# A nanobody against a Nocardia DUF6301 family protein

The surface covered by this nanobody, on a DUF6301 family protein from Nocardia, ran from a helix bearing small, hydrophobic and acidic side chains across neighbouring strands to proline-containing loops. Every structure and outcome here came from prediction, and none was measured.

Target sequence: MENQLRLSADYDGAVRIATLAAGFDWTWYIDKDLQRFCDAAGWTITGSTKRHDALRTDLRIQSRSAKVGFVKRMFDDIYLPVTDPGDESLPWEQRQTALINTFAAVGDRLIDALGPPTRHEPGEDKAEDEALLWDRHRVWIRLEFGWREICLRLASAQWQAIADAEEKYNAGHW

Starting nanobody: QVQLQESGGGLVQPGGSLRLSCAASGTYRLLLEMGWYRQAPGKERELVASISLSGRTKYAESVEGRFTISRDNVKNTLYLQMNSLKPEDTAMYYCRDDWYGSWGQGTQVTVSS

Structure prediction before any mutation:
């Protein structure tokens, strides 16, 4: 039948990390959580920058990296691709088709593993703002469109509250 | 909000075919779980077929083998190909976004000689 145009993705890896995160005892204190999460995931802390630590993931994709986010030294999210980036040499329509189909395929796998999303963010005026969300007490697990890839975000309640406040502000100005 | 609009219904002879379409409009690039439902006069609305995000399907026994549900995630469009139609398939057919619970207004399918 039809195999839909898709990005190269690590479906099993995405499911494993999301499932691990769903059961992880998050405190969102970086000195308590980050190394412990990396140990559980089989990941390595690869560096520190002014704002973000870099992690090396175990995902079977070309870019095996994740970014650690925080505000004022408060750890608030981990963000990583679960696919290779799209092929920029393809026509725009094919690139969009691949992103959409891959988001759907990864999403279906996460739904099988975690159940229905707690929330579906439609975005504002761009499709790439769209996300599927699972609320797991101390973590929001988010499947997001990245610029050229599909990404997973593990976010604290603080991260999500900031995102919600920004969305409400933007909606009120249009 | 998501708005759903069905088309493709009509009058057809037994054994004939119809293809229903459901166009979704809204800000979502991707609708989650979608389904076709039908309601015959005097009966409760029933599931005909459903399809998951990535294309996994489920069918009522009465239509399995004759109907095919499909979706185009780029166009946000849901389809129902109905073959080997029987008078018992006569009903108003509704598209539904199972995530938000939104319904279309329906399209009439009538199978009679």
């Amino acid at each position: 039948m039809e195999n839909q145009l898709r990005l190269s993705a690590d479906y099993d890896g995405a499911v494993r990390i999301a499932t691990l995160a769903a059961g992880f005892d998050w405190t969102w204190y970086i000195d308590k959580d980050l190394q412990r999460f990396c140990d559980a995931a089989g990941w390595t802390i690869t560096g520190s920058t002014k704002r973000h630590d870099a992690l090396r993931t175990d995902l079977r994709i070309q870019s095996r990296s994740a970014k650690v986010g925080f505000v004022k030294r408060m750890f608030d999210d981990i963000y990583l691709p679960v696919t290779d980036p799209g092929d920029e040499s393809l026509p725009w329509e094919q690139r969009q088709t691949a992103l959409i189909n891959t988001f759907a395929a990864v999403g279906d796998r996460l739904i099988d593993a975690l159940g229905p999303p707690t929330r579906h963010e439609p975005g504002e005026d761009k499709a790439e703002d769209e996300a599927l969300l699972w609320d797991r007490h101390r973590v929001w697990i988010r499947l997001e469109f990245g610029w050229r890839e599909i990404c997973l975000r593990l976010a604290s309640a603080q991260w999500q509250a900031i995102a919600d406040a920004e969305e409400k502000y933007n909606a009120g100005h249009w | 909000q998501v708005q759903l609009q069905e088309s493709g219904g009509g009058l057809v002879q037994p054994g004939g075919s119809l293809r229903l379409s459901c166009a979704a409009s809204g800000t979502y690039r991707l609708l989650l779980e979608m389904g076709w439902y039908r309601q015959a006069p005097g009966k409760e609305r029933e599931l005909v077929a459903s399809i998951s995000l990535s294309g996994r399907t489920k069918y009522a026994e009465s239509v399995e083998g004759r109907f095919t549900i499909s979706r185009d995630n780029v166009k946000n469009t849901l389809y129902l190909q109905m073959n080997s139609l029987k008078p018992e398939d006569t009903a108003m057919y509704y598209c539904r976004d199972d995530w938000y619970g939104s319904w279309g207004q329906g399209t009439q399918v009538t199978v009679s000689s």

Residues are numbered sequentially along each chain, not by an antibody scheme. Initially, the binder's CDR2 loop lay against the helix, where S52, L53 and S54 hydrogen-bonded to target D108 and R56 formed salt bridges with target D108 and D112. In CDR1, Y28, L30 and L32 covered aromatic and nonpolar target residues, while W99 of CDR3 rested on target P116, P117 and H120. Each variant was made from the best design so far, the incumbent, and compared with it.

Variant 1. The CDR2 mutations L53->R and S54->L were predicted to weaken binding. Leucine had nestled against target A104 and G107, and serine had bonded to target D108 through both backbone and side chain. The variant could not be placed reliably. Added bulk or the missing hydroxyl may have been responsible, but the two mutations were not separated.

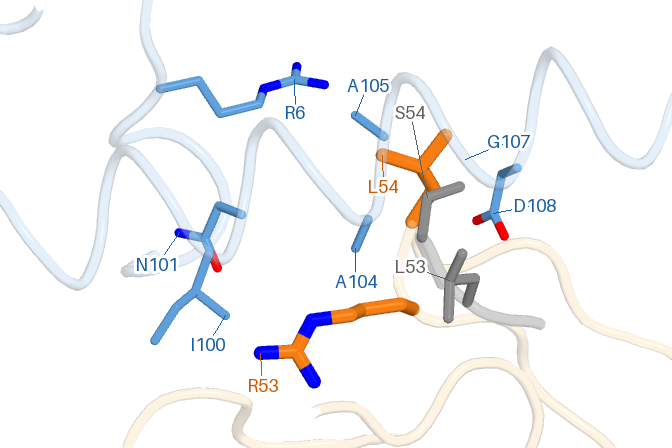
L53->R and S54->L near target A104, A105, G107 and D108, with old side chains gray, new ones orange and target residues blue. Only one of the repeated predictions is pictured each time, with dashes for its possible hydrogen bonds; the text follows the consensus of the predictions, so the two can differ.

Variant 2. With T27->K and R29->K in CDR1, the modelled interface improved, and both were carried forward. Threonine had only grazed the target, whereas K27 packed against target P122. K29 preserved arginine's contact with target A127 and its backbone hydrogen bond to target E130. Nearby, binder Y28 gained a hydrogen bond to the target H120 backbone, and binder L30 reached target A127. Lysine's long methylene chain plausibly suited the proline ring, though either mutation could have supplied the benefit.

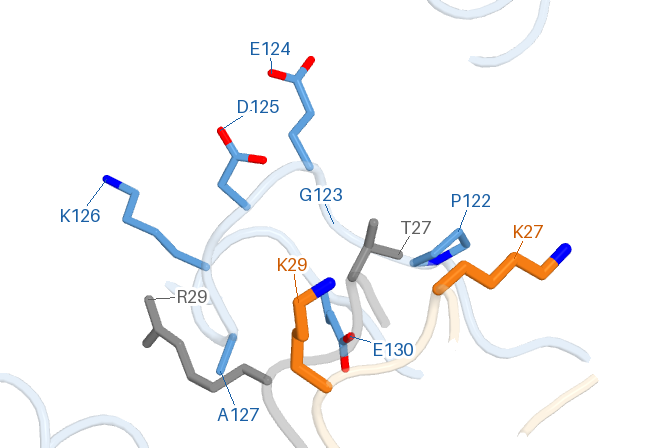
T27->K and R29->K beside target P122, K126, A127 and E130.

Variant 3. Pairing S52->K with L53->I in CDR2 gave a design inferior by the score. Position 52 traded its hydrogen bond to target D108 for a salt bridge with target D112. Isoleucine still touched target A104, but the backbones of binder residues 53 and 54 both let go of D108, and binder Y28 lost its new bond. The added charge pair apparently did not repay those losses.

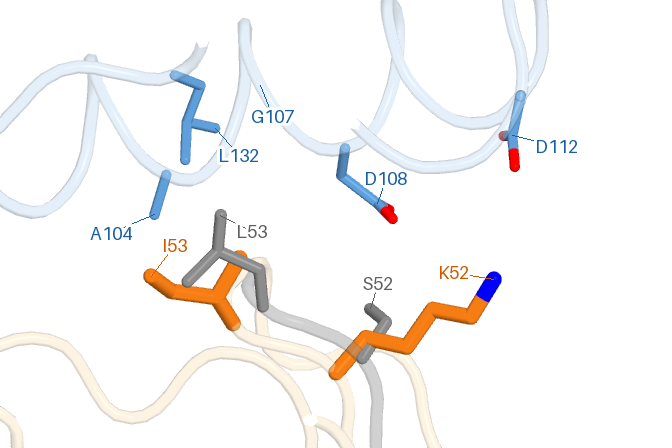
S52->K and L53->I with target A104, G107, D108 and D112.

Variant 4. Y100->R, in CDR3, was expected to help and became part of the incumbent. Both tyrosine and arginine merely brushed target H120, while neighbouring binder W99 shifted its packing from target P116 toward H120. A positive charge may have suited this generally acidic target, but the direct contacts did not explain the gain.

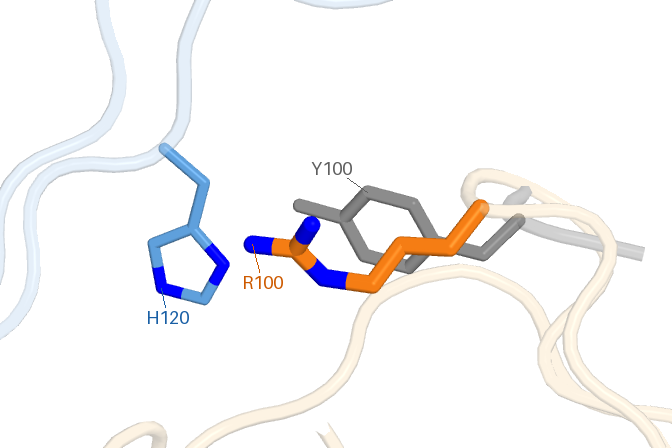
Y100->R next to target H120.

Variant 5. The modelled interface deteriorated sharply with S52->F in CDR2 and W99->F in CDR3. F52 could not hydrogen-bond to target D108, and binder L53 lost its backbone bond there too. F99 still lay against target R119 and H120 but lacked the bond that tryptophan, which has a ring NH, made to the target P117 backbone in the incumbent. Either loss of polar contact could have mattered.

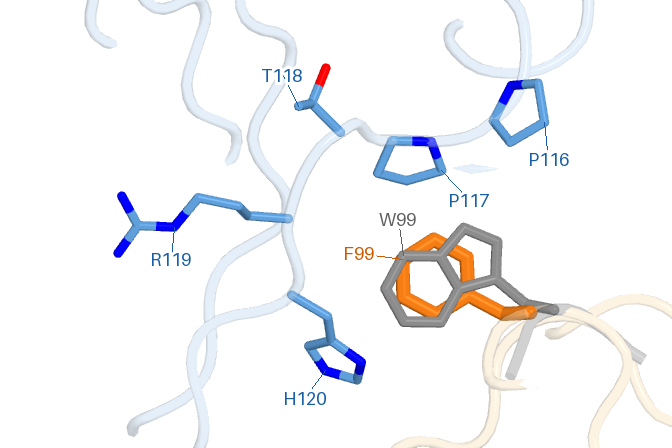
W99->F among target P116, P117, R119 and H120.

Variant 6. On its own, S52->N was predicted to weaken binding greatly. Asparagine still hydrogen-bonded to target D108, yet the backbone bond from binder L53 disappeared, as did CDR1 contacts with target K126 and F145. Each larger residue tried at 52 had coincided with the loss of a neighbouring backbone bond to D108, suggesting that serine's small size let the loop sit properly.

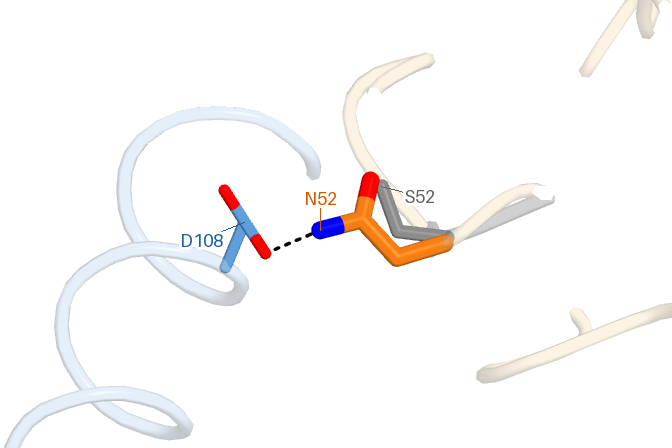
S52->N facing target D108.

Variant 7. G55->R in CDR2 was far inferior by the score. Glycine had scarcely met target D108, while arginine reached target E2. Binder L30 picked up target I100, but packing on target A104, K126 and A127 was lost. Glycine permits backbone angles that other residues resist, so the substitution may have strained the turn.

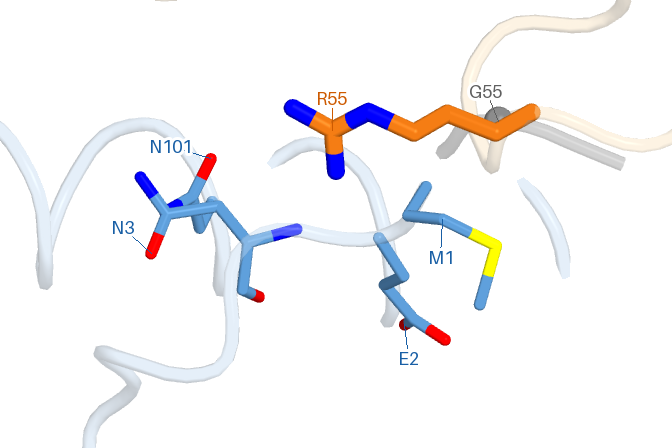
G55->R near target M1, E2, N3 and N101.

Variant 8. The CDR2 mutation S54->H was expected to hurt badly. Serine had fitted against target A104 and A105 while bonding to target D108, and with histidine no dependable binding geometry emerged. The ring was probably too large for a position so close to the helix.

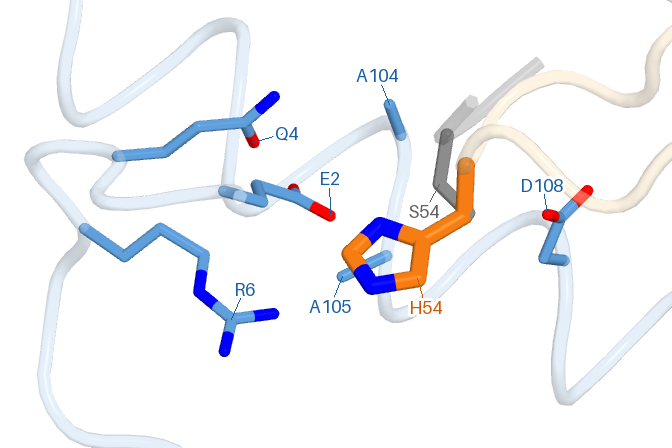
S54->H with target R6, A104, A105 and D108.

Variant 9. L32->S in CDR1 made the modelled interface deteriorate markedly. Leucine had covered target P117 and L132, whereas serine only skimmed target H120. Binder K27 also came away from target P122, and binder Y28 from H120, although binder W99 gained target I111. A short polar side chain seemed unable to fill this hydrophobic patch or support the surrounding loop.

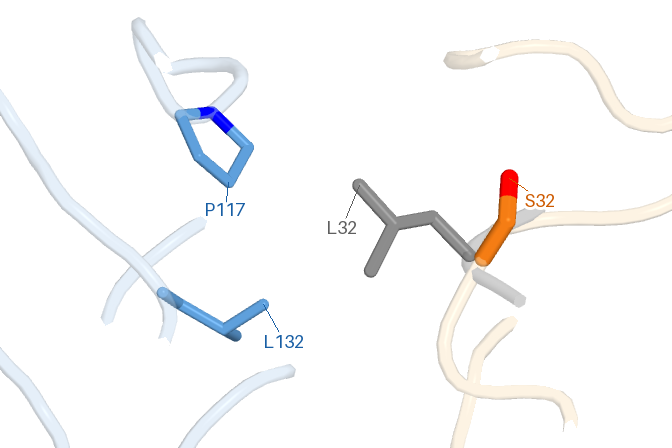
L32->S against target P117 and L132.

Variant 10. Together, L53->V in CDR2 and R100->K in CDR3 were predicted to weaken binding substantially. L53 had contacted target A104 and D108, and R100 had lightly touched target H120. Although both swaps were chemically conservative, the variant's placement was uncertain. Shorter, beta-branched valine may have fitted the helix poorly, but the lysine could not be cleared of blame.

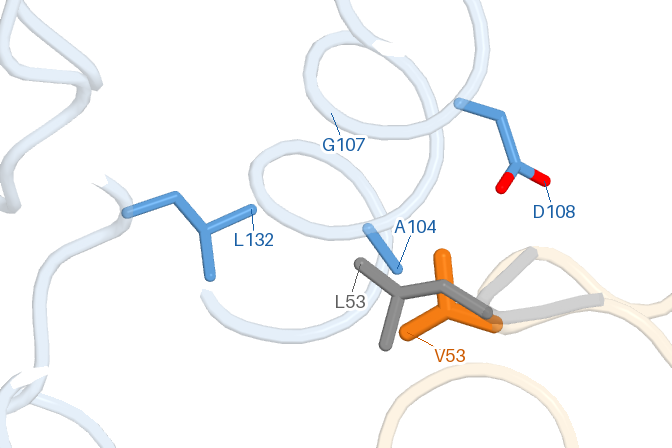
L53->V beside target A104, G107, D108 and L132.

Variant 11. By the score, Y28->L in CDR1 was inferior to the incumbent. Leucine retained the packing on target H120 and P122 but lost the hydrogen bond to the H120 backbone, and binder K29 slipped off target K126. Nonpolar contact thus appeared to supply only part of what tyrosine offered.

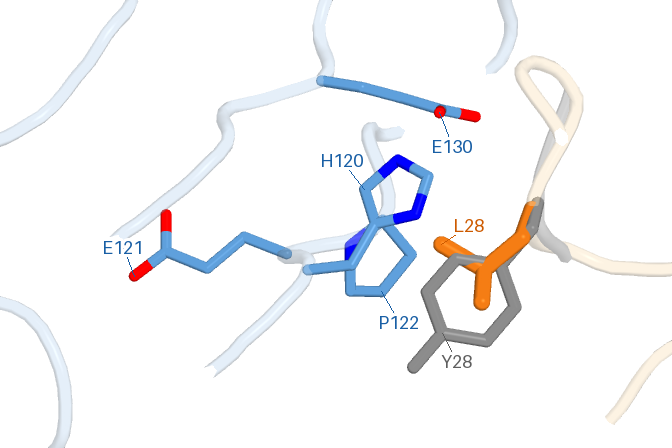
Y28->L with target H120, E121, P122 and E130.

Variant 12. Combining L53->D and S54->N in CDR2 was expected to hurt severely. The original pair had held target A104, A105 and D108, while the new pair yielded no trustworthy complex. Aspartate would bring negative charge near target D108 and remove a nonpolar surface, a plausible penalty that could not be separated from the asparagine's effect.

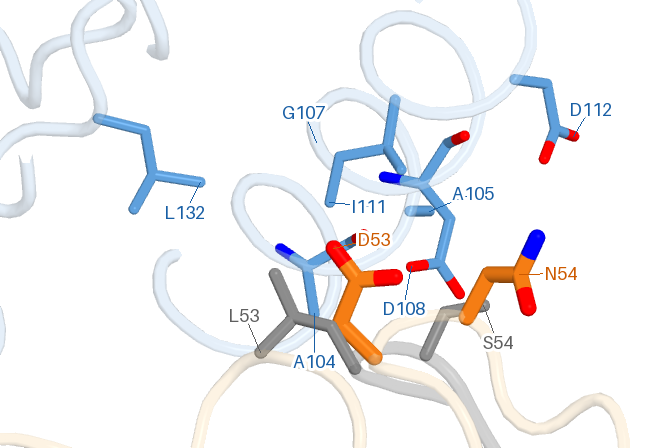
L53->D and S54->N, laid onto the earlier design's pose, near target A104, A105, D108 and D112.

Variant 13. L30->N in CDR1 with S54->Y in CDR2 was also far inferior by the score. Leucine had packed against target F103, A127 and F145, and serine against the target helix. The prediction was too uncertain to assign new contacts. Putting an amide on an aromatic patch and crowding a ring against the helix could each have been costly.

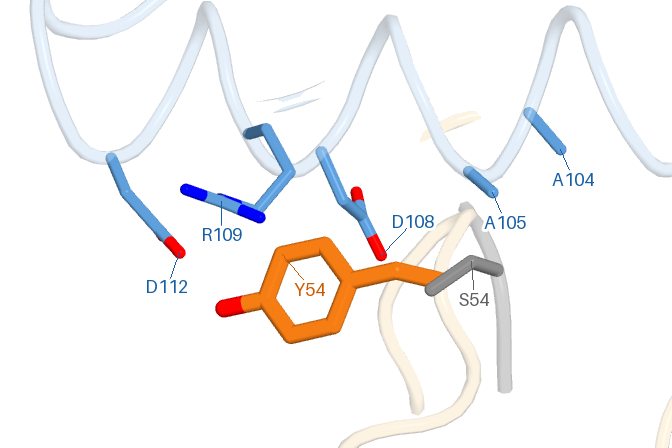
S54->Y, superimposed on the earlier design's pose, with target A104, A105, D108 and R109.

Variant 14. With S54->N alone, the modelled interface deteriorated greatly. Asparagine found a hydrogen bond to target R6 and still touched target A105 and D108, but serine's hydrogen bonds to D108 were gone. Binder L53 and Y28 lost their hydrogen bonds as well. Even a modestly larger polar residue seemed to unsettle the arrangement around D108.

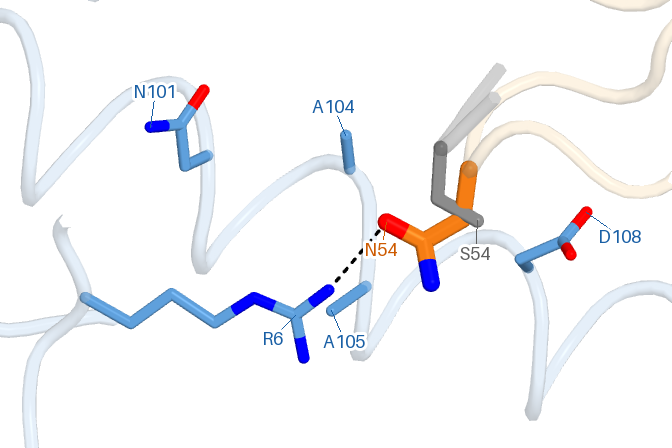
S54->N among target R6, A104, A105 and D108.

Variant 15. T57->A in CDR2 was predicted to strengthen binding considerably and was kept. Neither threonine nor alanine made a lasting contact with the target. Elsewhere, binder K29 gained target D125 and binder L53 settled against target G107, while binder L30 left target A127 and F145. An indirect effect on loop shape was possible, but these contacts did not account for so large a gain.

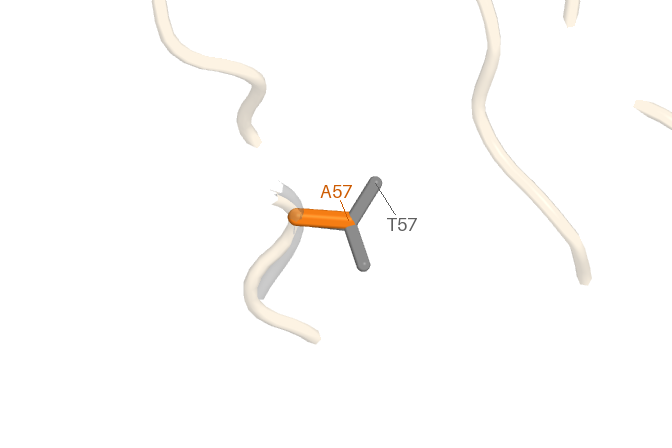
T57->A, with no target residue close enough to be drawn.

The best design overall was variant 15, carrying T27->K, R29->K, T57->A and Y100->R. It was far superior to the start by the score, and its interface, in which binder R100 now hydrogen-bonded to target H120, was predicted with confidence.

Final nanobody: QVQLQESGGGLVQPGGSLRLSCAASGKYKLLLEMGWYRQAPGKERELVASISLSGRAKYAESVEGRFTISRDNVKNTLYLQMNSLKPEDTAMYYCRDDWRGSWGQGTQVTVSS

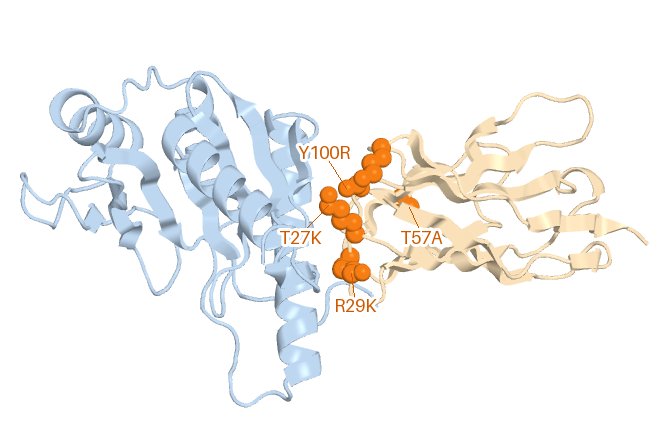
The whole final complex, with the target pale blue, the binder pale orange and side chains that differ from the start as orange spheres.

On the target helix, the predictions favored a close CDR2 fit around D108. That meant small, hydrogen-bonding serines at binder positions 52 and 54, glycine at 55, and alanine over threonine at 57. Leucine at 53 appeared preferable, although it was only changed alongside other mutations. Binder R56, never varied, paired with target D108 and D112.

Across the strands and loops, they favored a hydrophobic leucine at binder position 32 for target P117 and L132, and a tyrosine at 28 that both packed and hydrogen-bonded at target H120. Arginine was preferred to tyrosine at binder position 100. Support for binder L30, W99 and the lysines at 27 and 29 came only from paired mutations. The changes to avoid, by these predictions, were enlarging binder residues 52, 54 or 55, putting a small polar residue at 32, and giving up hydrogen bonds to target D108 for a new contact elsewhere.